# Shaping an antibody Fv against ThiamineS protein

Our target is the ThiamineS protein from Bacillota: MQKGAIVLDNGACVEVRAFSFIKEIFDRRGWPFPMEVPLEQECTAAELAEKLEIPPEKIEAVFVNGIIRKLNESVKPGDRVAFVPPGTPGPYRVILGIVGKKE

We start from this Fv, with each chain numbered sequentially (H: heavy, L: light, no prefix for the target): VH: EVQLVQSGAEVKKPGESLKISCKGSGYSLTEEFIGWVRQMPGKGLEWMGIILILTSKTRYSPSFQGQVTISADKSISTAYLQWSSLKASDTAMYYCARNNVYEYNIDFWGQGTLVTVSS VL: DIQMTQSPSSLSASVGDRVTITCRASQSIGNYLNWYQQKPGKAPKLLIYAASKLQSGVPSRFSGSGSGTDFTLTISSLQPEDFATYYCQQGYGDPWTFGQGTKVEVK

Modelled complex:
Amino acid sequence: MQKGAIVLDNGACVEVRAFSFIKEIFDRRGWPFPMEVPLEQECTAAELAEKLEIPPEKIEAVFVNGIIRKLNESVKPGDRVAFVPPGTPGPYRVILGIVGKKE
Amino acid sequence: EVQLVQSGAEVKKPGESLKISCKGSGYSLTEEFIGWVRQMPGKGLEWMGIILILTSKTRYSPSFQGQVTISADKSISTAYLQWSSLKASDTAMYYCARNNVYEYNIDFWGQGTLVTVSS
Amino acid sequence: DIQMTQSPSSLSASVGDRVTITCRASQSIGNYLNWYQQKPGKAPKLLIYAASKLQSGVPSRFSGSGSGTDFTLTISSLQPEDFATYYCQQGYGDPWTFGQGTKVEVK
């Protein structure tokens, strides 16, 4: 995350959110929620997570523009992205379509 | 700031159908998770289920699966709760509420819709 | 389903009293425990989330504590507007469930 630097136009960023204990990482790091993250060209969701220093083993799925995606799928400038950790409790896993490896 | 406005009170007879609504006032619900909560007269709160407005995907509490239908019309930012055949035991207050999926709570509630089913 | 049991079911209190309400979950729910206040004829209002975090606009006389299975809501000095019914709710399981409620009445 650039400190005080001018980011590119609105279309050159992704908006990032997270569920559960990954959300707590945002809180501990003092990150805004949601957070705008500069992204000049598309990358995988996994690459975005690495850029944010979020360990990939803490991520089960990615919610992109309201649709569940895998970590190896693309995110592009302008996307809205939310990271979903494994074992996330509650009814959300079903309505998000996270069948999980066990379901 | 966020306001959920529900349709008005209903008085119905057993066997009639009913569809009640929940709409965001000046606020789009399209990417929101809207839940429904029942409160029978003099009783506590019961979580009925939830819908993601964008996709219309739902999850019901097992106690309500098959008893009601939760649906949405994202084009008008509206969620619905529907019965095909009301019973007297459906008499209750019904709340829609925004489920804050990131904090695992229910942070904004509609004003409630009183449904009275009597013969 | 995760059962949430509140104690007491009701209590009588005077303005200025310290009020304590407990909530027990039938299995560990971490800190996924919320507290709501409901006044007659009104929708519930979120007071406390994540067991101990105060919702915006809620007076600091309200506090929450606990984790795992045992949780407490405390009102340090009861005010006239605090006579209401209080519900705990777990956000951990599927389905979400509420406690049966605790009615706080004028003594």
């Amino acid at each position: 995350m650039q400190k005080g630097a001018i980011v590119l136009d609105n279309g050159a960023c992704v908006e990032v959110r997270a569920f559960s204990f990954i959300k707590e990482i945002f809180d501990r790091r003092g990150w805004p929620f949601p957070m705008e993250v500069p992204l000049e060209q598309e990358c995988t969701a996994a690459e975005l997570a690495e850029k944010l220093e979020i360990p990939p083993e803490k991520i089960e799925a990615v919610f992109v523009n309201g649709i569940i995606r895998k970590l190896n799928e693309s995110v592009k400038p302008g996307d809205r992205v939310a990271f979903v950790p494994p074992g996330t409790p509650g009814p959300y896993r079903v309505i998000l379509g996270i069948v999980g490896k066990k379901e | 700031e966020v306001q959920l406005v529900q349709s008005g009170a209903e008085v119905k007879k057993p066997g009639e159908s009913l569809k009640i609504s929940c709409k965001g006032s000046g606020y789009s619900l399209t990417e929101e998770f809207i839940g429904w909560v029942r409160q029978m007269p003099g009783k506590g709160l019961e979580w009925m289920g939830i819908i993601l407005i964008l996709t219309s995907k739902t999850r019901y509490s097992p106690s309500f699966q098959g008893q009601v239908t939760i649906s949405a019309d994202k084009s008008i930012s509206t969620a619905y709760l529907q019965w095909s055949s009301l019973k007297a035991s459906d008499t209750a207050m019904y709340y829609c509420a925004r489920n804050n999926v990131y904090e695992y709570n229910i942070d904004f509630w509609g004003q409630g819709t009183l449904v009275t089913v009597s013969s | 389903d995760i059962q949430m049991t509140q104690s007491p079911s009701s209590l009588s209190a005077s303005v200025g009293d310290r009020v304590t309400i407990t909530c027990r979950a039938s299995q560990s729910i971490g800190n996924y425990l919320n507290w709501y206040q409901q006044k007659p004829g009104k929708a519930p209002k979120l007071l406390i989330y994540a067991a101990s975090k105060l919702q915006s606009g809620v007076p600091s006389r309200f506090s929450g504590s606990g984790s795992g299975t045992d949780f407490t809501l405390t009102i340090s000095s009861l005010q006239p507007e605090d006579f209401a019914t209080y519900y705990c709710q777990q956000g951990y399981g599927d389905p979400w469930t509420f406690g049966q409620g605790t009615k706080v009445e004028v003594k």

Nothing here comes from measurement; every structure and every effect on binding is a computed prediction.

## 1. Candidate L:W96F

Think of L:W96F as a predicted upgrade to binding. In CDR-L3, tryptophan rests against the target's P91 and Y92; phenylalanine keeps both and adds P89. Nearby, H:F33 and H:N99 pick up Y92, although the salt bridge from L:K53 to D27 is among the contacts lost. The smaller ring may let this stretch of the target settle more snugly. This becomes our baseline, the design we build on.

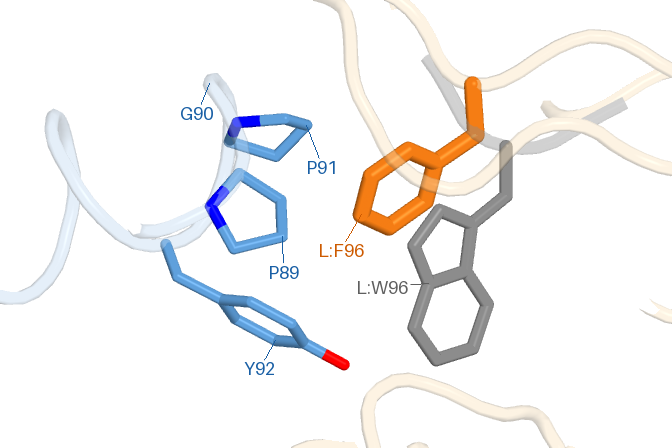
L:W96F beside P89, G90, P91 and Y92, with the old side chain gray, the new one orange and target residues blue. Here and below, any dashes link polar atoms that lie close in one sampled model; the text follows the consensus of the predictions, so the two can differ.

## 2. Candidate H:Y102Q + L:D94G

For H:Y102Q + L:D94G, predicted binding is far lower. In the baseline, H:Y102 of CDR-H3 lies against the target's R17, F19 and F33, while L:D94 of CDR-L3 meets G90 and P91. The candidate has no reliable pose, so we can only suspect that removing the ring and trimming the aspartate loosens separate footholds. We keep the baseline.

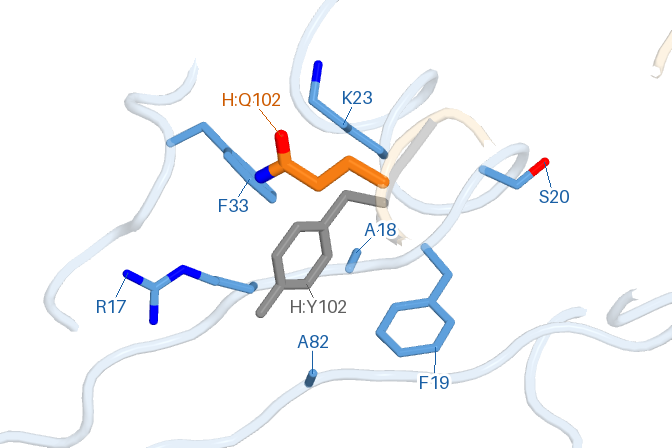
H:Y102Q laid onto the earlier design's pose, near target residues R17, F19 and F33.

## 3. Candidate H:E31D + H:Y104F

Owing to H:E31D + H:Y104F, the modelled complex strengthens. The shorter acid in CDR-H1 keeps its salt bridge to R80. In CDR-H3, phenylalanine retains F19, S20, P89 and Y92 and adds F21 and T88, while H:V101 gains a backbone hydrogen bond with S20. Dropping the hydroxyl plausibly suits this largely nonpolar patch, though we cannot divide the credit. We carry both substitutions forward.

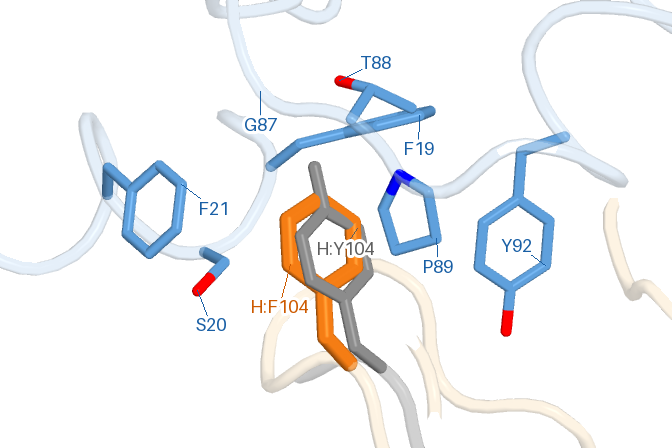
H:Y104F among target residues F19, S20, F21, T88, P89 and Y92.

## 4. Candidate H:T58S + H:N99S + L:G93S

Against the baseline, H:T58S + H:N99S + L:G93S sharply lowers predicted affinity. Locally, we see little change: H:S58 in CDR-H2 still grazes I95, H:S99 in CDR-H3 still meets Y92, and L:S93 in CDR-L3 brushes P91, though no longer G90. Elsewhere, however, H:I50 loses I95, H:L52 loses F63 and H:R59 loses P91. That suggests an indirect disturbance of CDR-H2, and we keep none of these substitutions.

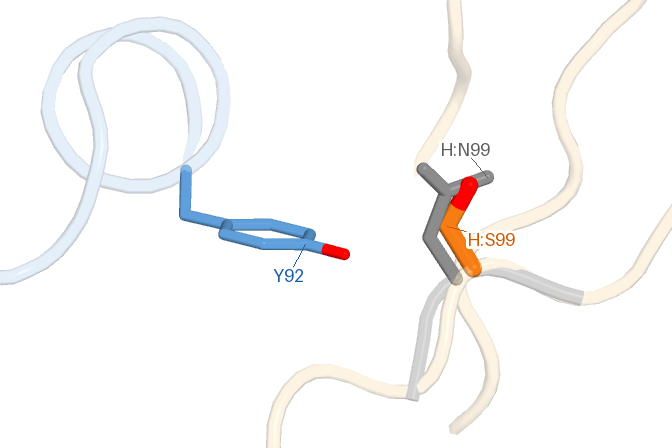
H:N99S next to the target's Y92.

## 5. Candidate H:N99S

The predicted affinity of H:N99S alone, set against the baseline, comes out behind. Serine touches Y92 as asparagine does, but H:V101 loses its backbone bond to S20 and H:Y102 loses A18. Asparagine may therefore help shape CDR-H3. The drop is smaller than the previous one, suggesting that the other serines added harm there. We retain H:N99.

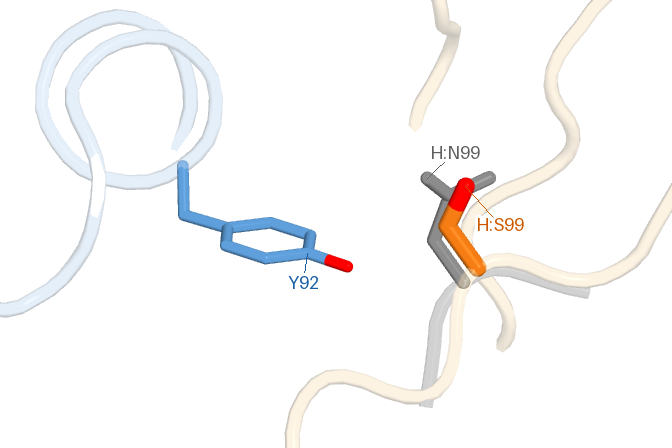
The H:N99S substitution, with target residue Y92.

## 6. Candidate L:G93L + L:D94Y + L:F96L

Think of L:G93L + L:D94Y + L:F96L as a large downgrade to predicted binding. In the baseline, these CDR-L3 positions face the target from P89 to Y92. Added bulk at L:93 and L:94 could crowd that stretch just as L:96 loses its ring. With no dependable pose for the candidate, that remains a guess, and the baseline stands.

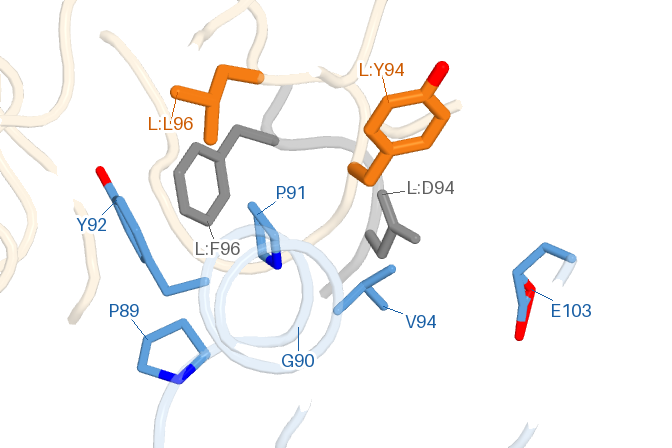
L:D94Y and L:F96L with target residues P89, G90, P91, Y92 and V94.

## 7. Candidate H:F33M + H:L54F + H:N100I

For H:F33M + H:L54F + H:N100I, computed binding is much lower. H:F33 in CDR-H1 covers Y92, I95 and L96, whereas methionine reaches only Y92. In CDR-H2, H:54 gives up G66, and in CDR-H3, H:100 loses its faint touch on Y92. The salt bridge to R80 also disappears. A flexible chain may cover this hydrophobic helix less well than a ring, but any of the substitutions could contribute. We leave them behind.

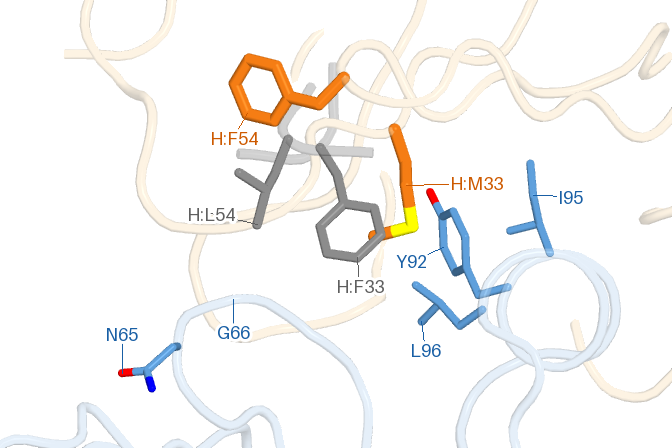
H:F33M and H:L54F near target residues N65, G66, Y92, I95 and L96.

## 8. Candidate H:L54V + L:Y32L + L:Y92R

Owing to H:L54V + L:Y32L + L:Y92R, the complex is predicted to strengthen. Valine only skims N65 and G66, where leucine sat against G66. In CDR-L1, L:L32 keeps F21 but gives up the tyrosine's contacts with G87 and P89, including a hydrogen bond to the G87 backbone. In CDR-L3, L:R92 preserves the backbone bond to G90, which needs no particular side chain.

Notice that contacts are lost overall, including the backbone bond from H:Y102 to S20, so they do not explain the gain. The whole set enters our baseline.

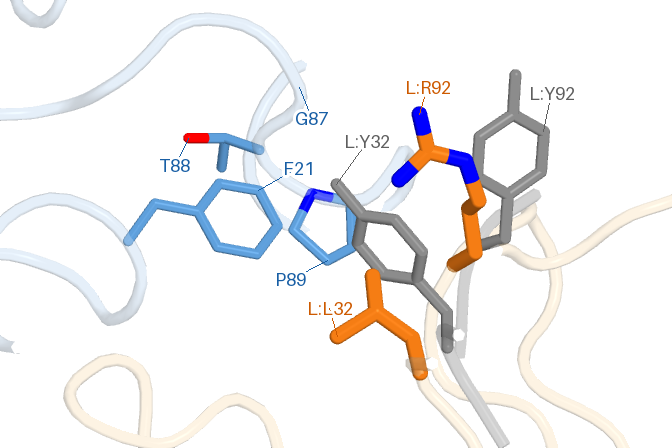
L:Y32L and L:Y92R with target residues F21, G87, T88 and P89.

## 9. Candidate H:Y102L + H:F104S

Relative to this new baseline, H:Y102L + H:F104S greatly lowers expected affinity. Leucine holds the target's A18, F19 and F33 but lets go of R17 and K23. Serine merely grazes P89 and Y92, where phenylalanine also reached F19, S20, F21 and T88. The bond from H:V101 to S20 goes too. Removing both rings probably leaves the heart of the interface underfilled, so we keep them.

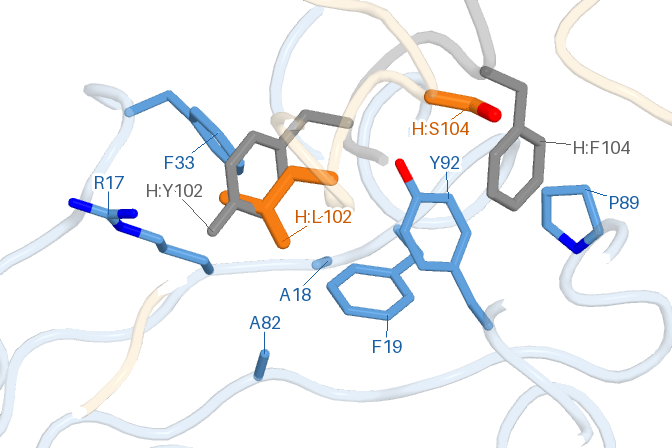
H:Y102L and H:F104S facing target residues R17, A18, F19, F33, P89 and Y92.

## 10. Candidate H:R59F + H:Y102K + L:D94I

The computed affinity of H:R59F + H:Y102K + L:D94I comes out far behind the baseline. There, H:R59 of CDR-H2 lies along P91, V94 and I95, L:D94 meets G90 and P91, and H:Y102 reaches R17 and K23. A lysine near those positive residues could be repelled, but we have no trustworthy pose in which to check. The baseline stays.

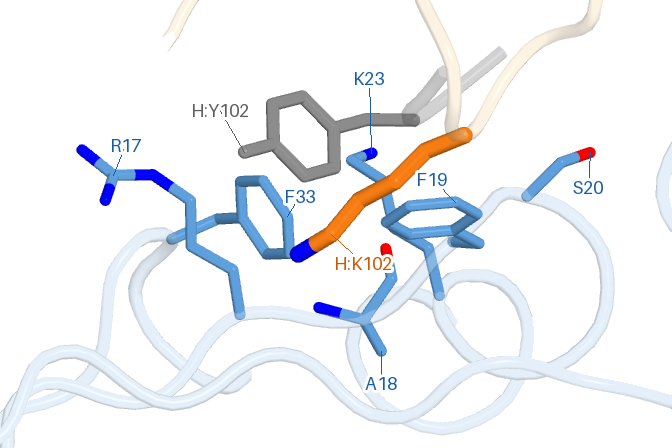
H:Y102K superimposed on the earlier design's pose, beside target residues R17, F19, K23 and F33.

## 11. Candidate H:Y102D + L:L32V

Think of H:Y102D + L:L32V as a downgrade to modelled binding. Aspartate gains a salt bridge to R17 and a backbone bond to S20, yet loses A18 and F19. Valine still touches F21, as leucine does, while the bond from L:R92 to G90 disappears. The new charge pair apparently cannot repay the combined losses, and we adopt neither substitution.

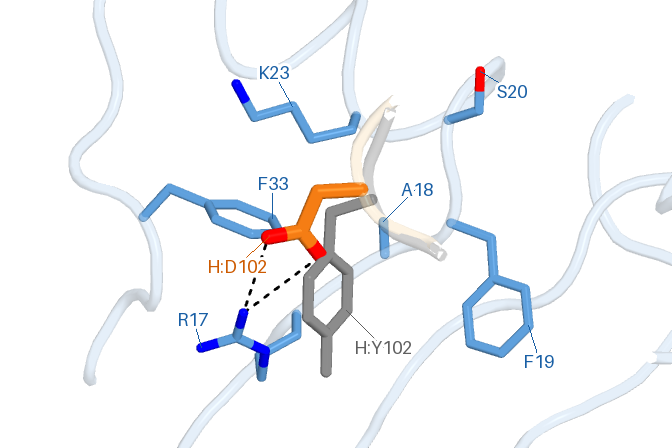
H:Y102D among target residues R17, A18, F19, S20, K23 and F33.

## 12. Candidate H:V101I + L:K53E

For H:V101I + L:K53E, predicted binding is lower. Isoleucine reproduces valine's contacts with F19 and Y92 and its backbone bond to S20. In CDR-L2, lysine brushes E24, whereas glutamate makes no lasting contact. An acid may be unwelcome near E24 and D27, or isoleucine may fit too tightly; the contacts do not settle it. We stay with the baseline.

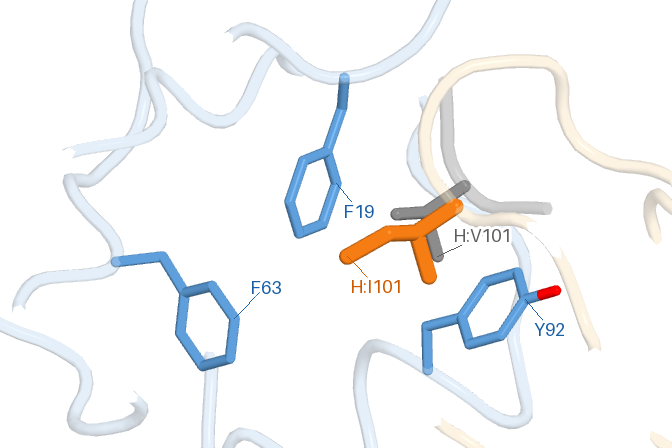
H:V101I beside target residues F19, F63 and Y92.

## 13. Candidate L:F96I

Owing to L:F96I, the modelled complex weakens. Phenylalanine spans P89, P91 and Y92, but isoleucine reaches only P91. Put this beside our first candidate and we can infer a preference for shape: a single flat ring fits better than either the larger tryptophan or this branched chain. We keep L:F96.

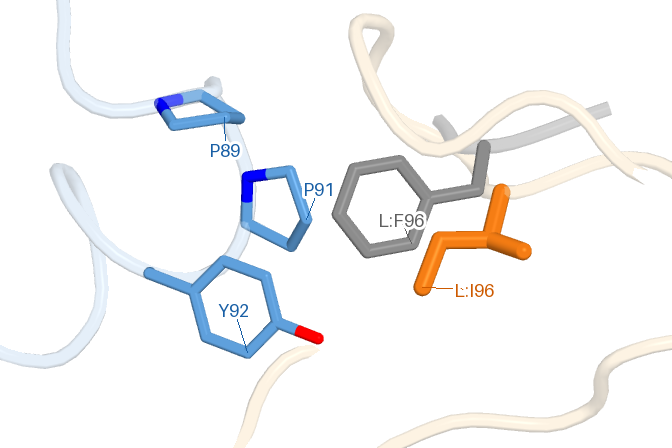
L:F96I with target residues P89, P91 and Y92.

## 14. Candidate H:N100M

Compared with the baseline, H:N100M lowers predicted affinity. Asparagine and methionine both make only glancing contact with Y92, and H:Y102 even regains its backbone bond to S20. The contacts offer no explanation for this loss. Asparagine stays.

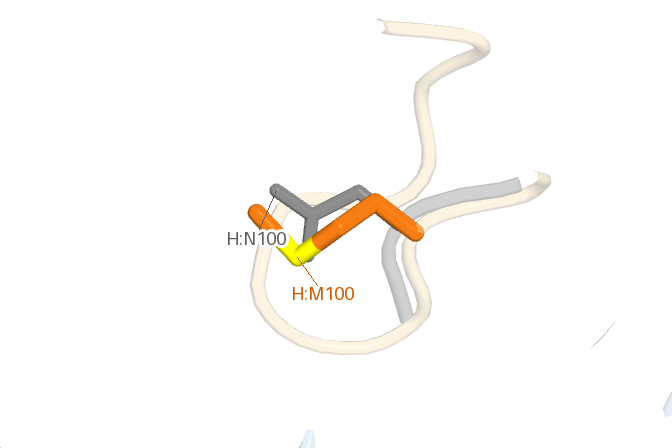
H:N100M, with no target residue close enough to be drawn.

## 15. Candidate H:N100I + H:E103D

The expected affinity of H:N100I + H:E103D, set against the baseline, comes out far behind. Isoleucine grazes Y92 much as asparagine does. But look at H:103 in CDR-H3: glutamate forms a salt bridge with K23, while aspartate has no stable partner. Neighbouring loop residues also lose contacts with A18, F19 and S20. The shorter acid probably cannot reach, though H:N100I may share the blame. We take neither.

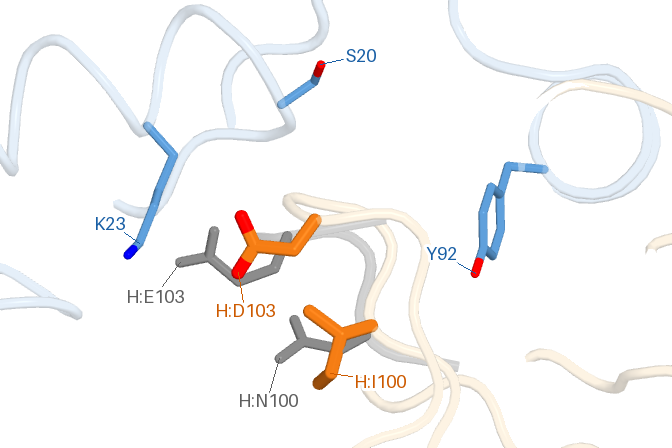
H:E103D and H:N100I near target residues S20, K23 and Y92.

## 16. Candidate H:V101P + H:Y102F + L:D94N

Think of H:V101P + H:Y102F + L:D94N as a predicted downgrade. Proline preserves valine's contacts with F19, S20 and Y92. Phenylalanine keeps most of tyrosine's partners and gains a backbone bond to S20, but loses K23; asparagine keeps P91 but loses G90. The tyrosine hydroxyl or the aspartate may matter, or proline may strain the loop. Our baseline is unchanged.

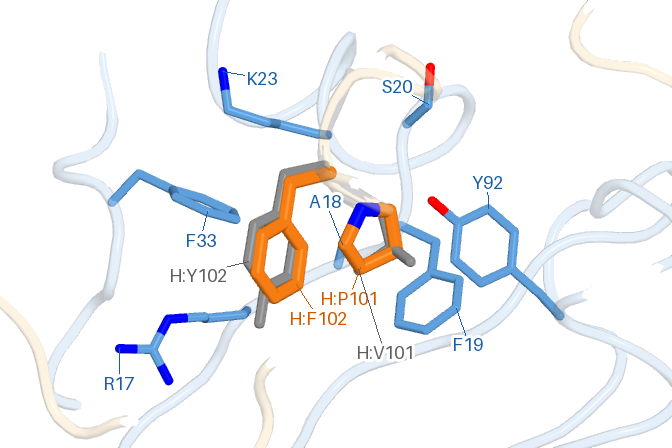
H:Y102F and H:V101P with target residues R17, F19, S20, K23, F33 and Y92.

## 17. Candidate H:R59L + H:N100Y

For H:R59L + H:N100Y, computed binding is about steady. Leucine meets P91, V94 and I95 just as arginine does, suggesting that this spot values a hydrocarbon stretch more than a charge. Tyrosine stays peripheral, adding a light touch on the target's F33 to that on Y92. With no clear gain, we retain the baseline.

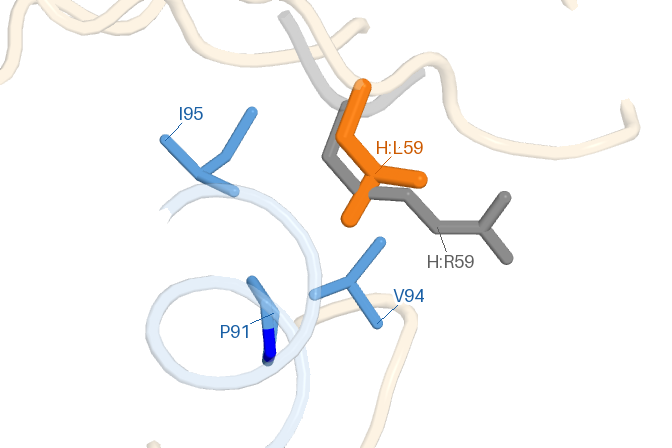
H:R59L alongside target residues P91, V94 and I95.

## 18. Candidate H:E103T + H:F104Y + L:R92Y

Owing to H:E103T + H:F104Y + L:R92Y, the predicted complex weakens. Threonine touches K23 but cannot form the salt bridge. Tyrosine at H:104 loses F19, F21 and T88, and H:V101 loses its bond to S20, while L:Y92 keeps the backbone bond to G90. This fits our earlier reading of the H:104 hydroxyl, although the lost charge could matter as much. None is carried forward.

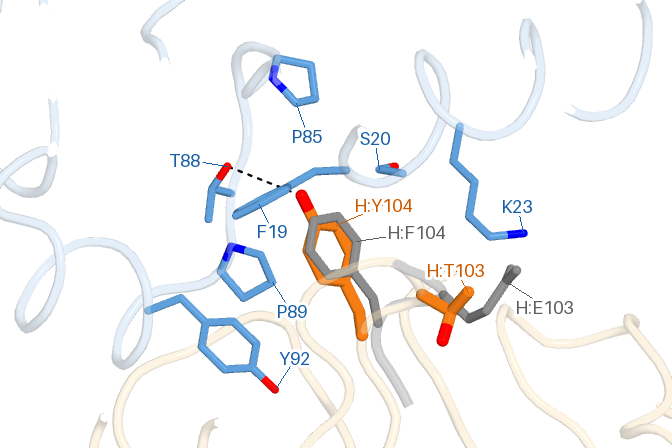
H:F104Y and H:E103T among target residues F19, S20, K23, T88, P89 and Y92.

## What this target wants from a binder

The best design overall is candidate 8, which carries H:E31D + H:L54V + H:Y104F + L:Y32L + L:Y92R + L:W96F. It is predicted to bind far better than the start, with a confidently modelled interface.

Here is its sequence: VH: EVQLVQSGAEVKKPGESLKISCKGSGYSLTDEFIGWVRQMPGKGLEWMGIILIVTSKTRYSPSFQGQVTISADKSISTAYLQWSSLKASDTAMYYCARNNVYEFNIDFWGQGTLVTVSS VL: DIQMTQSPSSLSASVGDRVTITCRASQSIGNLLNWYQQKPGKAPKLLIYAASKLQSGVPSRFSGSGSGTDFTLTISSLQPEDFATYYCQQGRGDPFTFGQGTKVEVK

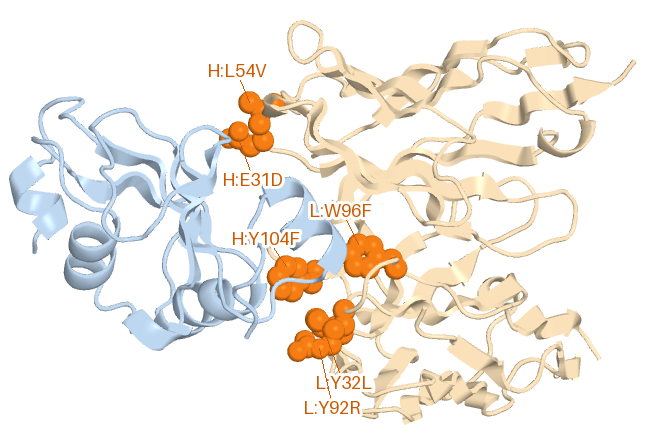
The whole final complex, with the target pale blue, the binder pale orange and side chains that differ from the start as orange spheres.

So what should we take away? The predictions favor an aromatic core: phenylalanine at L:96 against P89, P91 and Y92, phenylalanine at H:104 between F19, F21 and Y92, and tyrosine at H:102 across R17, F19, K23 and the target's F33. Only the L:96 preference is isolated by single substitutions.

Around that core, they favor nonpolar cover for the helix from P91 to L96, supplied by H:F33, H:W47, H:I50, H:L52 and H:59, where leucine appears able to stand in for arginine. They also favor acids that reach their partners, with H:D31 at R80 and H:E103 at K23. Backbone bonds from H:V101 to S20 and L:R92 to G90 complete the fit, along with L:L32 on F21 and L:D94 beside G90 and P91.

Finally, the predictions argue against stripping the rings from CDR-H3, shortening or neutralizing H:E103, or crowding CDR-L3, although those lessons come from combined substitutions. Even H:N99S and H:N100M, which keep their own contacts, each cost predicted affinity. What they favor is a closely fitting ring in each of the central positions, with the supporting loop residues preserved.